# Mutating a minibinder against a PLAT domain-containing protein

The target is a PLAT domain-containing protein, and the sequence used here may represent just one domain of it. The binding site is a face of β-strands, together with neighboring loops and a short helical stretch near the N-terminus. The binder is a 65-residue miniprotein with four strands and a helix.

Target sequence: MALHELTLDKLQHFTLLATTTITATGDQAAVDLAGYEGDVQIILSGTAAGAGADLTFRIEESDASGGTYTAATGGGFTVLGNAAYKEVITLNSNDLKRYIRLSCTAETGTASSSVTCFGFGLKKYG

Starting binder: DFDDKNYRIFPMKNVVVAIAEDGSFVVISRKTGKIVSHVNLDEENAKKLRAFLEKKAKEAIEEDQ

This is the structural model for those sequences.
């Protein structure tokens, strides 16, 4: 299948966190998943957090962009510690609420990591 | 042709995604021609992402026909 022949208008890239130094807990801007169907795949990448340091990230979800967010089922990443970190998770957009965000829920040991988080999915509607 | 690697290219509406089996992963804006994201995934995660994008690209093509 030759990609240069087709534009795949329904295949979408979305950013949950543009490359940013993370040193503390906090929540990132929401991404609107309206119109997505089937699985989305989300990639978290980060540099080592430091000796004796940890950061914990998860995908959170909400029915409203400015609403209350809760952990998305299956959206937890393993702990980002003292090694370069890359993890890919798969979530089903049919099981998610409309809005998702990346959240750092725990920090220990004066962590510092250059973190990037993005995803892909098929946006059938919209 | 970026660096003589074999890239799988996924041309989307506003970006082009290029991913190689060794984990090189690049998102390029179609509008500006500039790199929006550049990440080096390990081999295992690169294979997962490539397989996912291949599956979704096939689904998108089949729905357009």
């Amino acid at each position: 299948m030759a990609l240069h022949e087709l534009t795949l208008d329904k295949l979408q890239h979305f950013t949950l966190l543009a490359t940013t130094t993370i040193t503390a807990t906090g929540d990132q801007a929401a991404v609107d998943l309206a119109g997505y169907e089937g699985d989305v795949q989300i990639i978290l990448s980060g540099t080592a957090a430091g000796a004796g340091a940890d950061l914990t990230f998860r995908i959170e979800e909400s029915d409203a962009s400015g609403g209350t967010y809760t952990a998305a089922t299956g959206g937890g990443f393993t702990v980002l510690g003292n090694a370069a970190y890359k993890e890919v998770i798969t979530l089903n957009s049919n099981d998610l609420k409309r809005y998702i965000r990346l959240s750092c829920t725990a920090e220990t040991g004066t962590a510092s990591s250059s973190v990037t988080c993005f995803g892909f999915g098929l946006k059938k509607y919209g | 042709d970026f660096d003589d690697k074999n890239y799988r290219i996924f041309p989307m509406k506003n970006v082009v995604v290029a991913i190689a089996e060794d984990g090189s992963f690049v998102v390029i804006s179609r509008k500006t021609g500039k790199i929006v994201s550049h990440v080096n995934l390990d081999e295992e995660n690169a294979k997962k992402l490539r397989a996912f994008l291949e599956k979704k690209a096939k689904e998108a093509i089949e729905e357009d026909q």

All structures and binding effects below are predicted by computation, not measured in a laboratory. Every mutation is in the binder, and each trial is built on and compared with the best design so far.

## Trial 1: F52A

F52, on the binder's helix, lies against target D39, V40, Q41 and F120. F52A produces tighter predicted binding and is carried forward. Alanine touches only Q41, but binder K56 now reaches target G121 and hydrogen-bonds to the D39 backbone. In this design, removing the ring may help by making room for the lysine.

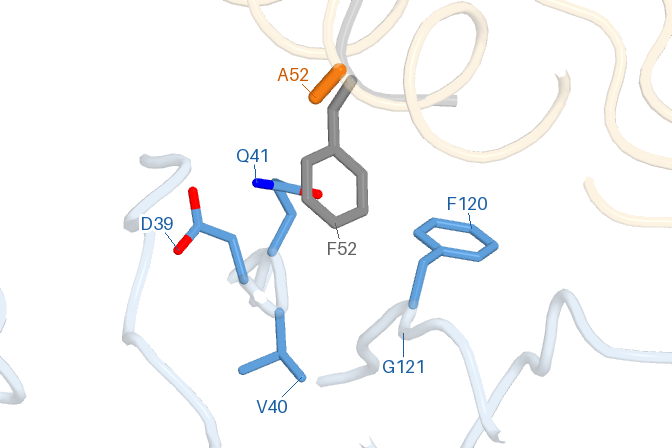
F52A with target D39, V40, Q41, F120 and G121, showing the old side chain in gray, the new one in orange and target residues in blue. Throughout, dashed lines are the polar contacts of just the one model drawn; the text goes by what most predictions agree on, which may be fewer bonds.

## Trial 2: V27Q

V27, in the third strand, rests against target H13. Following V27Q, the target is expected to be bound far worse. Glutamine hydrogen-bonds to H13 and reaches target F118, but these gains probably cannot pay for burying a polar amide in place of a compact, strand-favoring valine.

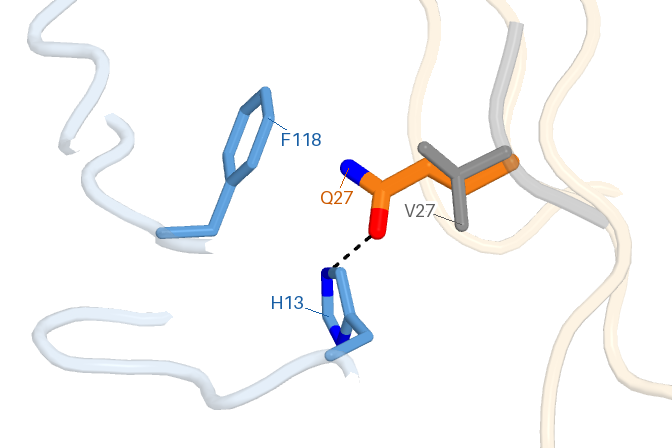
V27Q with target H13 and F118.

## Trial 3: D22A+A51S+A52F+E59K

Loop residue D22 and helix residue A51 have no stable target contacts, while A52 touches target Q41 and E59 grazes target L122. This variant is modeled as a roughly equally effective binder and is not kept. F52 regains its contacts, K56 loses those it gained in trial 1, and K59 settles against L122. Positions 22 and 51 stay disengaged. Gains and losses may cancel, but they cannot be separated here.

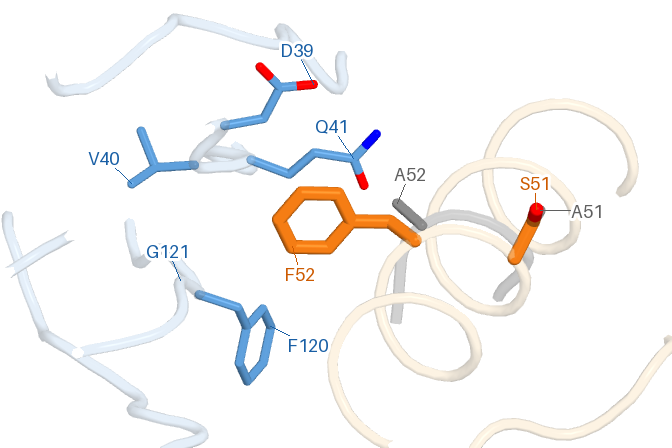
A52F and A51S with target D39, V40, Q41, F120 and G121.

## Trial 4: M12L

M12, in a binder loop, contacts target L11, Q12 and F120. Predicted effect on affinity: detrimental. Leucine keeps these partners and adds target H13, so lost contacts do not explain the result. Its branched shape may fit less comfortably than flexible methionine.

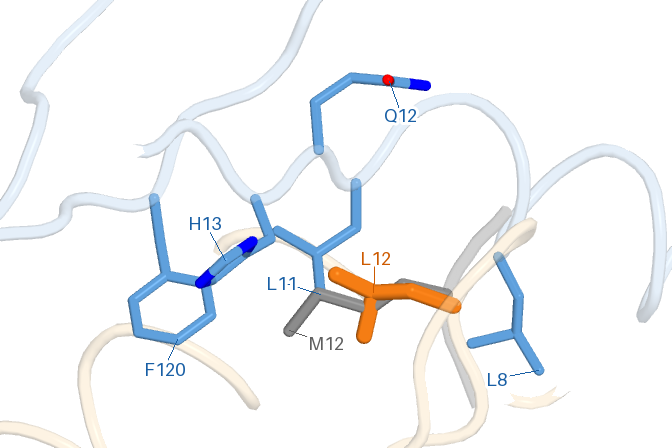
M12L with target L8, L11, Q12, H13 and F120.

## Trial 5: N45Q

In the current model, helix residue N45 touches target V88. The N45Q variant's computed binding is judged better, and it becomes the best design so far. Glutamine hydrogen-bonds to the backbone of target K86. Asparagine makes such a bond in the starting design, so the longer side chain may be restoring it.

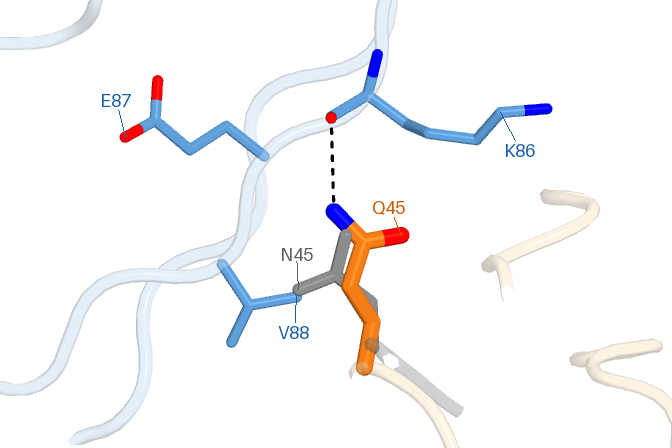
N45Q with target K86, E87 and V88.

## Trial 6: D3Y+S37H+E59R+E63L

Loop residue D3 has no lasting target contact, and S37, in the fourth strand, touches target F118. On the helix, E59 meets target L122, while E63 touches target K10 and forms a salt bridge with target K124. Modeling suggests that the binder gains affinity, and all four mutations are kept.

H37 hydrogen-bonds to target H13 and lies against T116 and F118. R59 forms a salt bridge with target E37, although it also approaches the like-charged K124. L63 stays against both lysines without the salt bridge, and Y3 remains disengaged. The new polar pairings are plausible contributors, but no mutation is tested alone.

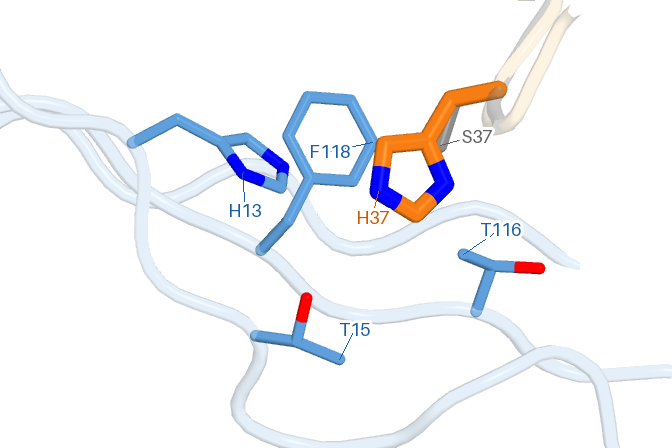
S37H with target H13, T15, T116 and F118.

## Trial 7: V17W+D64N

V17, in the second strand, touches target F120, and D64, at the helix end, forms a salt bridge with target K10. The pair produces weaker predicted binding. Tryptophan spreads across target H13, I43 and F118 through F120, while binder F25 loses F120 and binder K13 loses target D9 and L11. N64 trades the salt bridge for contact with target T7. Crowding, the lost charge or both could be responsible.

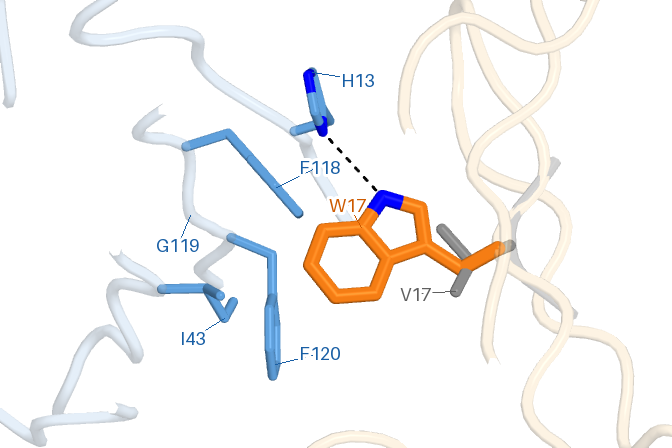
V17W with target H13, I43, F118, G119 and F120.

## Trial 8: K48E

Helix residue K48 has no persistent target contact at this stage. After K48E, the target should be bound about as well as before, by prediction, and lysine stays. Glutamate finds no partner either, which probably explains why reversing the charge matters so little.

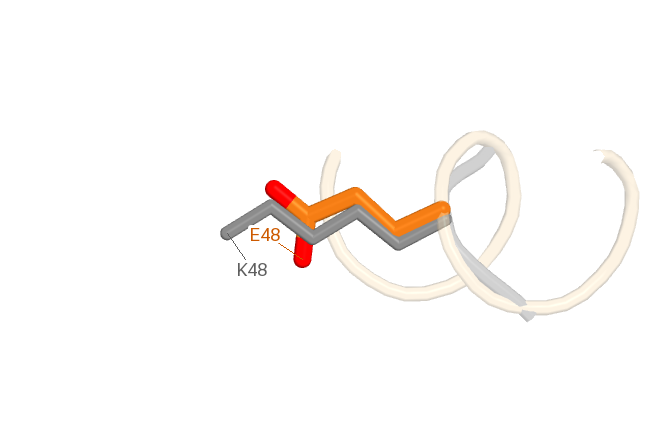
K48E, with no target residue near enough to draw.

## Trial 9: K55R

K55, also on the helix, lacks a regular target partner. K55R is predicted to be about as effective a binder as the best design so far and is not adopted. Arginine forms a salt bridge with target D39, but such a pair may gain little if it must compete with water.

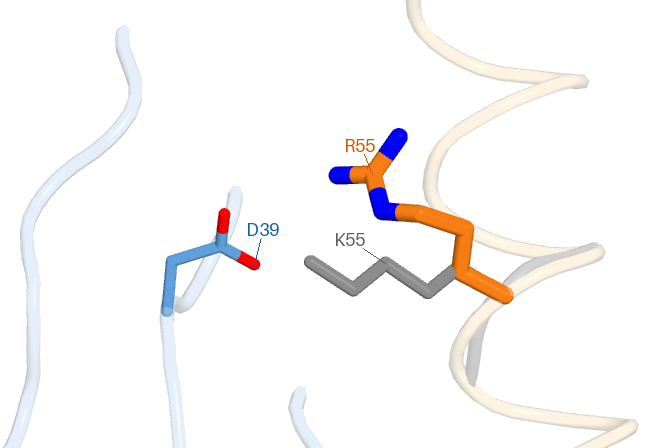
K55R with target D39.

## Trial 10: L49Q

Helix residue L49 lies against target Q41. Expected effect of L49Q on affinity: strongly detrimental. The variant yields no reliable bound structure, so its contacts cannot be read. Leucine probably provides nonpolar packing, at the interface or within the binder, that an amide cannot replace.

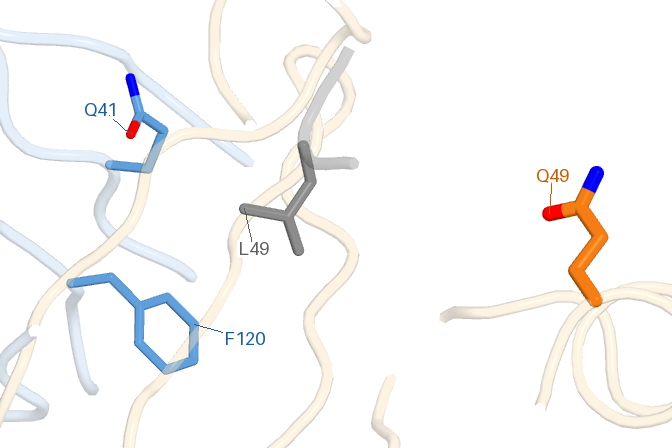
L49Q laid onto the earlier design's pose, with target Q41 and F120.

## Trial 11: K56F

Helix residue K56 touches target L11 and G121, forms a salt bridge with D39, and hydrogen-bonds to Q41 and the D39 backbone. Computed binding for K56F is judged worse. The ring contacts the same residues plus target F120, but cannot reproduce those polar bonds, which is the likely cost. Binder R59 also loses some contact with target E37.

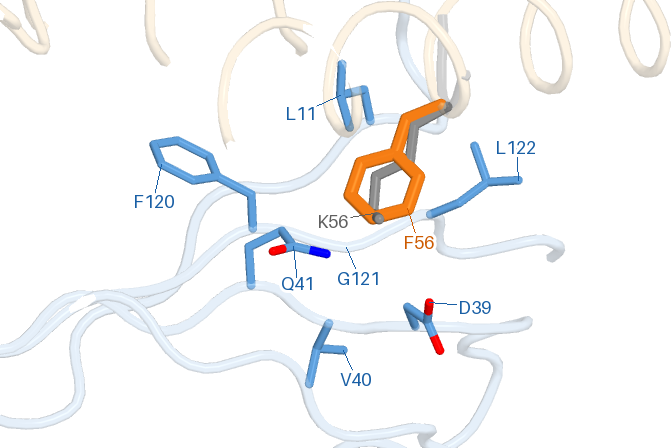
K56F with target L11, D39, V40, Q41, F120, G121 and L122.

## Trial 12: P11F+F25L

P11, in the first strand, only brushes target L8, while F25, in the third, contacts target F118 and F120. Modeling suggests a gain in affinity, and both mutations are carried forward. F11 forms a backbone hydrogen bond with L8, while binder K13 loses one with target L11. L25 retains only F118. Replacing proline frees a backbone NH and may improve strand pairing, though the smaller residue at 25 could also contribute.

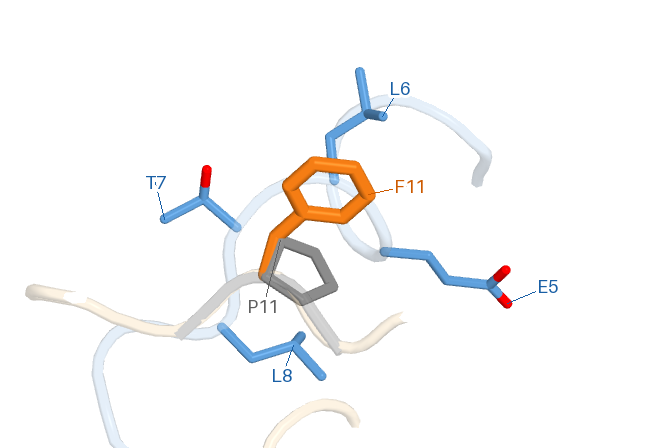
P11F with target E5, L6, T7 and L8.

## Trial 13: F11Y

F11 engages target L8 through its backbone. F11Y leaves predicted binding essentially unaltered, so phenylalanine stays. Tyrosine keeps the hydrogen bond and adds contacts with target E5 and T7, consistent with the backbone mattering more here than the edge of the ring.

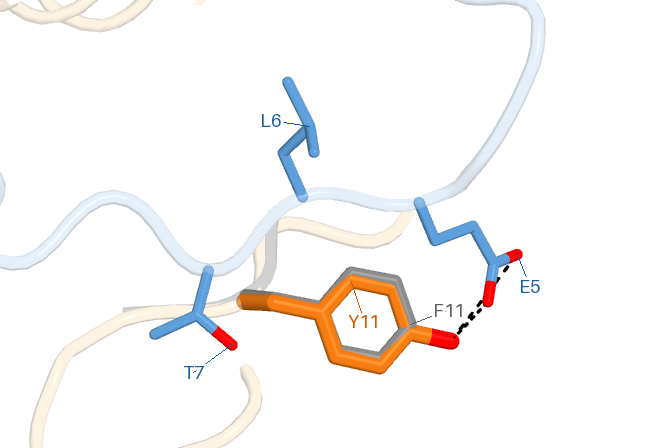
F11Y with target E5, L6 and T7.

## Trial 14: L41T

L41, in the loop before the helix, rests on target V88. Following L41T, the target is expected to be bound worse. Threonine only skims target K86 and V88, and binder Q45 loses its hydrogen bond to K86. Leucine's nonpolar reach probably steadies this edge of the interface.

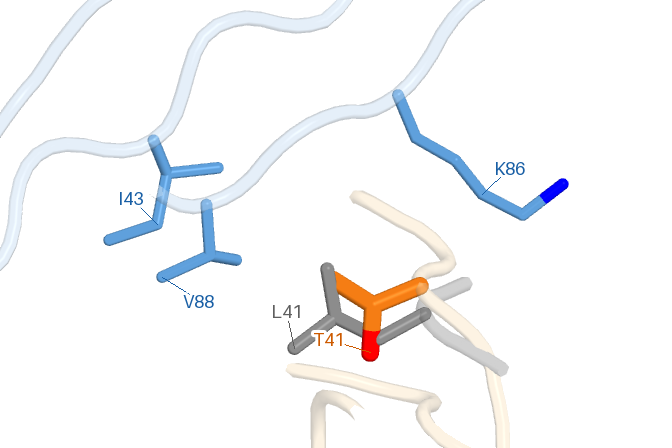
L41T with target I43, K86 and V88.

## Trial 15: Q45Y+L53M

On the helix, Q45 hydrogen-bonds to the target K86 backbone and touches V88, while L53 meets target F120. The variant is modeled as a comparable binder and is set aside. Y45 gives up the hydrogen bond and lies against target E87 and V88. M53 adds target L11, and binder V27 reaches F120. The extra packing may offset the lost bond.

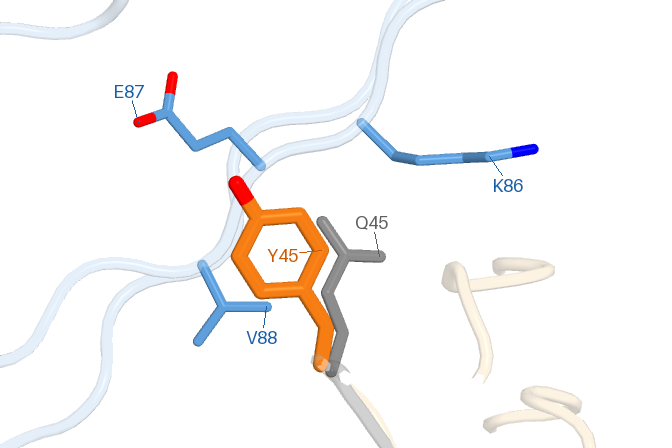
Q45Y with target K86, E87 and V88.

## Trial 16: M12S

Loop residue M12 now contacts target L11 and F120. Predicted effect of M12S on affinity: detrimental. Serine retains only L11, and binder F10, K13 and R30 lose links to the target's N-terminal segment. Since leucine also fares worse, this position seems to need methionine's shape as well as its nonpolar bulk.

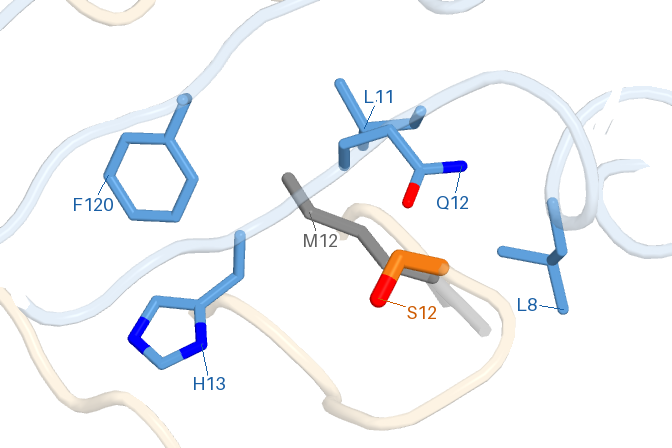
M12S with target L8, L11, Q12, H13 and F120.

## Trial 17: A52F

Helix residue A52 touches target Q41. Computed binding with A52F is judged about equivalent, and alanine stays. The ring recovers target D39, V40 and F120, while binder K56 loses its hydrogen bonds to Q41 and the D39 backbone. The two arrangements appear to balance here, so alanine's advantage in trial 1 may depend on the surrounding design.

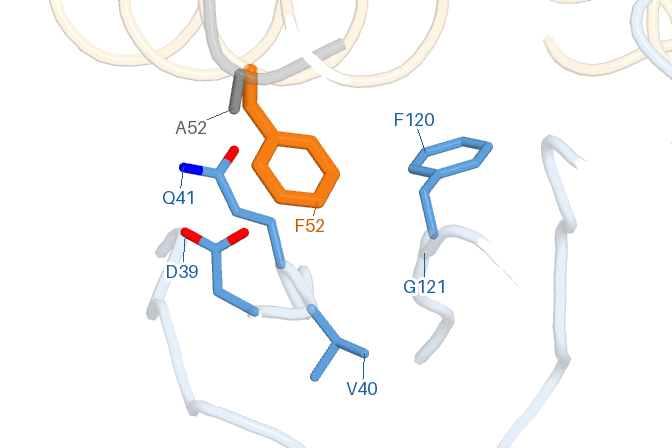
A52F with target D39, V40, Q41, F120 and G121.

## Trial 18: K13V+A57V

Loop residue K13 contacts target D9, and helix residue A57 lightly touches target L8 and L11. Modeling suggests that the binder roughly retains its affinity, and neither mutation is kept. V13 makes backbone hydrogen bonds with L8 and L11, but binder F11 loses its bond to L8, and binder R30 its bond to target T7. V57 remains marginal. The bonds seem to be redistributed with little net benefit.

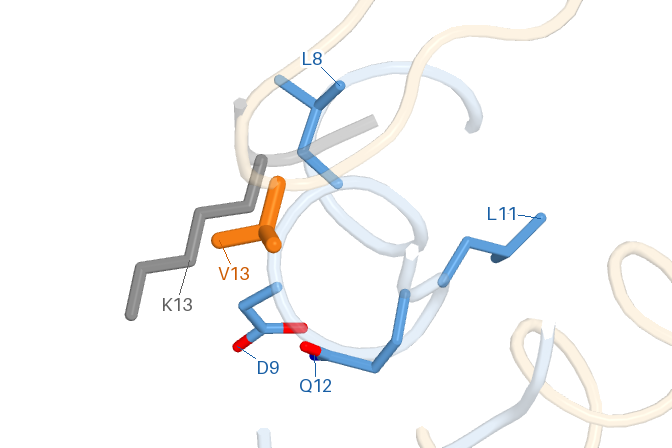
K13V with target L8, D9, L11 and Q12.

## The final design

The best design overall comes from trial 12 and carries D3Y+P11F+F25L+S37H+N45Q+F52A+E59R+E63L. It is predicted to bind far better than the starting design, with a confidently modeled interface.

Final binder: DFYDKNYRIFFMKNVVVAIAEDGSLVVISRKTGKIVHHVNLDEEQAKKLRAALEKKAKRAIELDQ

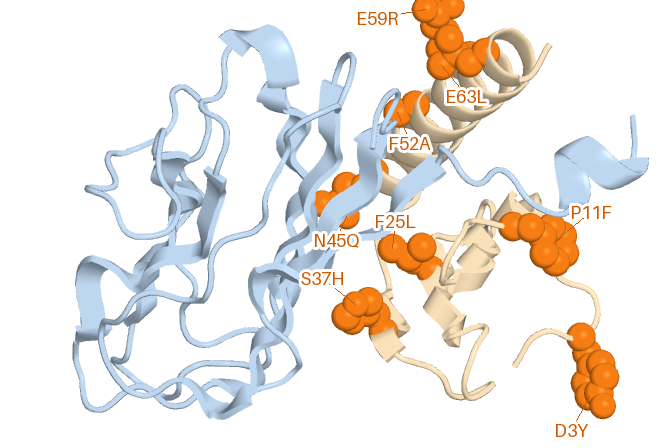
The final complex, with the target in pale blue, the binder in pale orange and side chains that differ from the start as orange spheres.

## What this target wants from a binder

The predictions favor nonpolar side chains over the target's strand face. Binder M12, V17, L49 and L53 gather around target F120, while V27 meets target H13 and L41 covers target V88. The clearest preferences are methionine at 12, valine at 27 and leucine at 41 and 49.

Around this center, the models favor polar groups with specific partners: binder K56 with target D39 and Q41, and Q45 with the target K86 backbone. Histidine at 37, arginine at 59 and an aromatic residue with a free backbone NH at 11 also look useful, although each enters alongside other mutations. Binder positions 48, 52 and 55 tolerate the alternatives tried in the later designs.

The predictions argue most strongly against glutamine at 27 or 49, and also against shortening 12 or 41, replacing the lysine at 56 with a ring, and combining tryptophan at 17 with loss of the charge at 64. Extra contacts alone are a poor guide, as several variants touch more target residues yet are predicted to bind worse.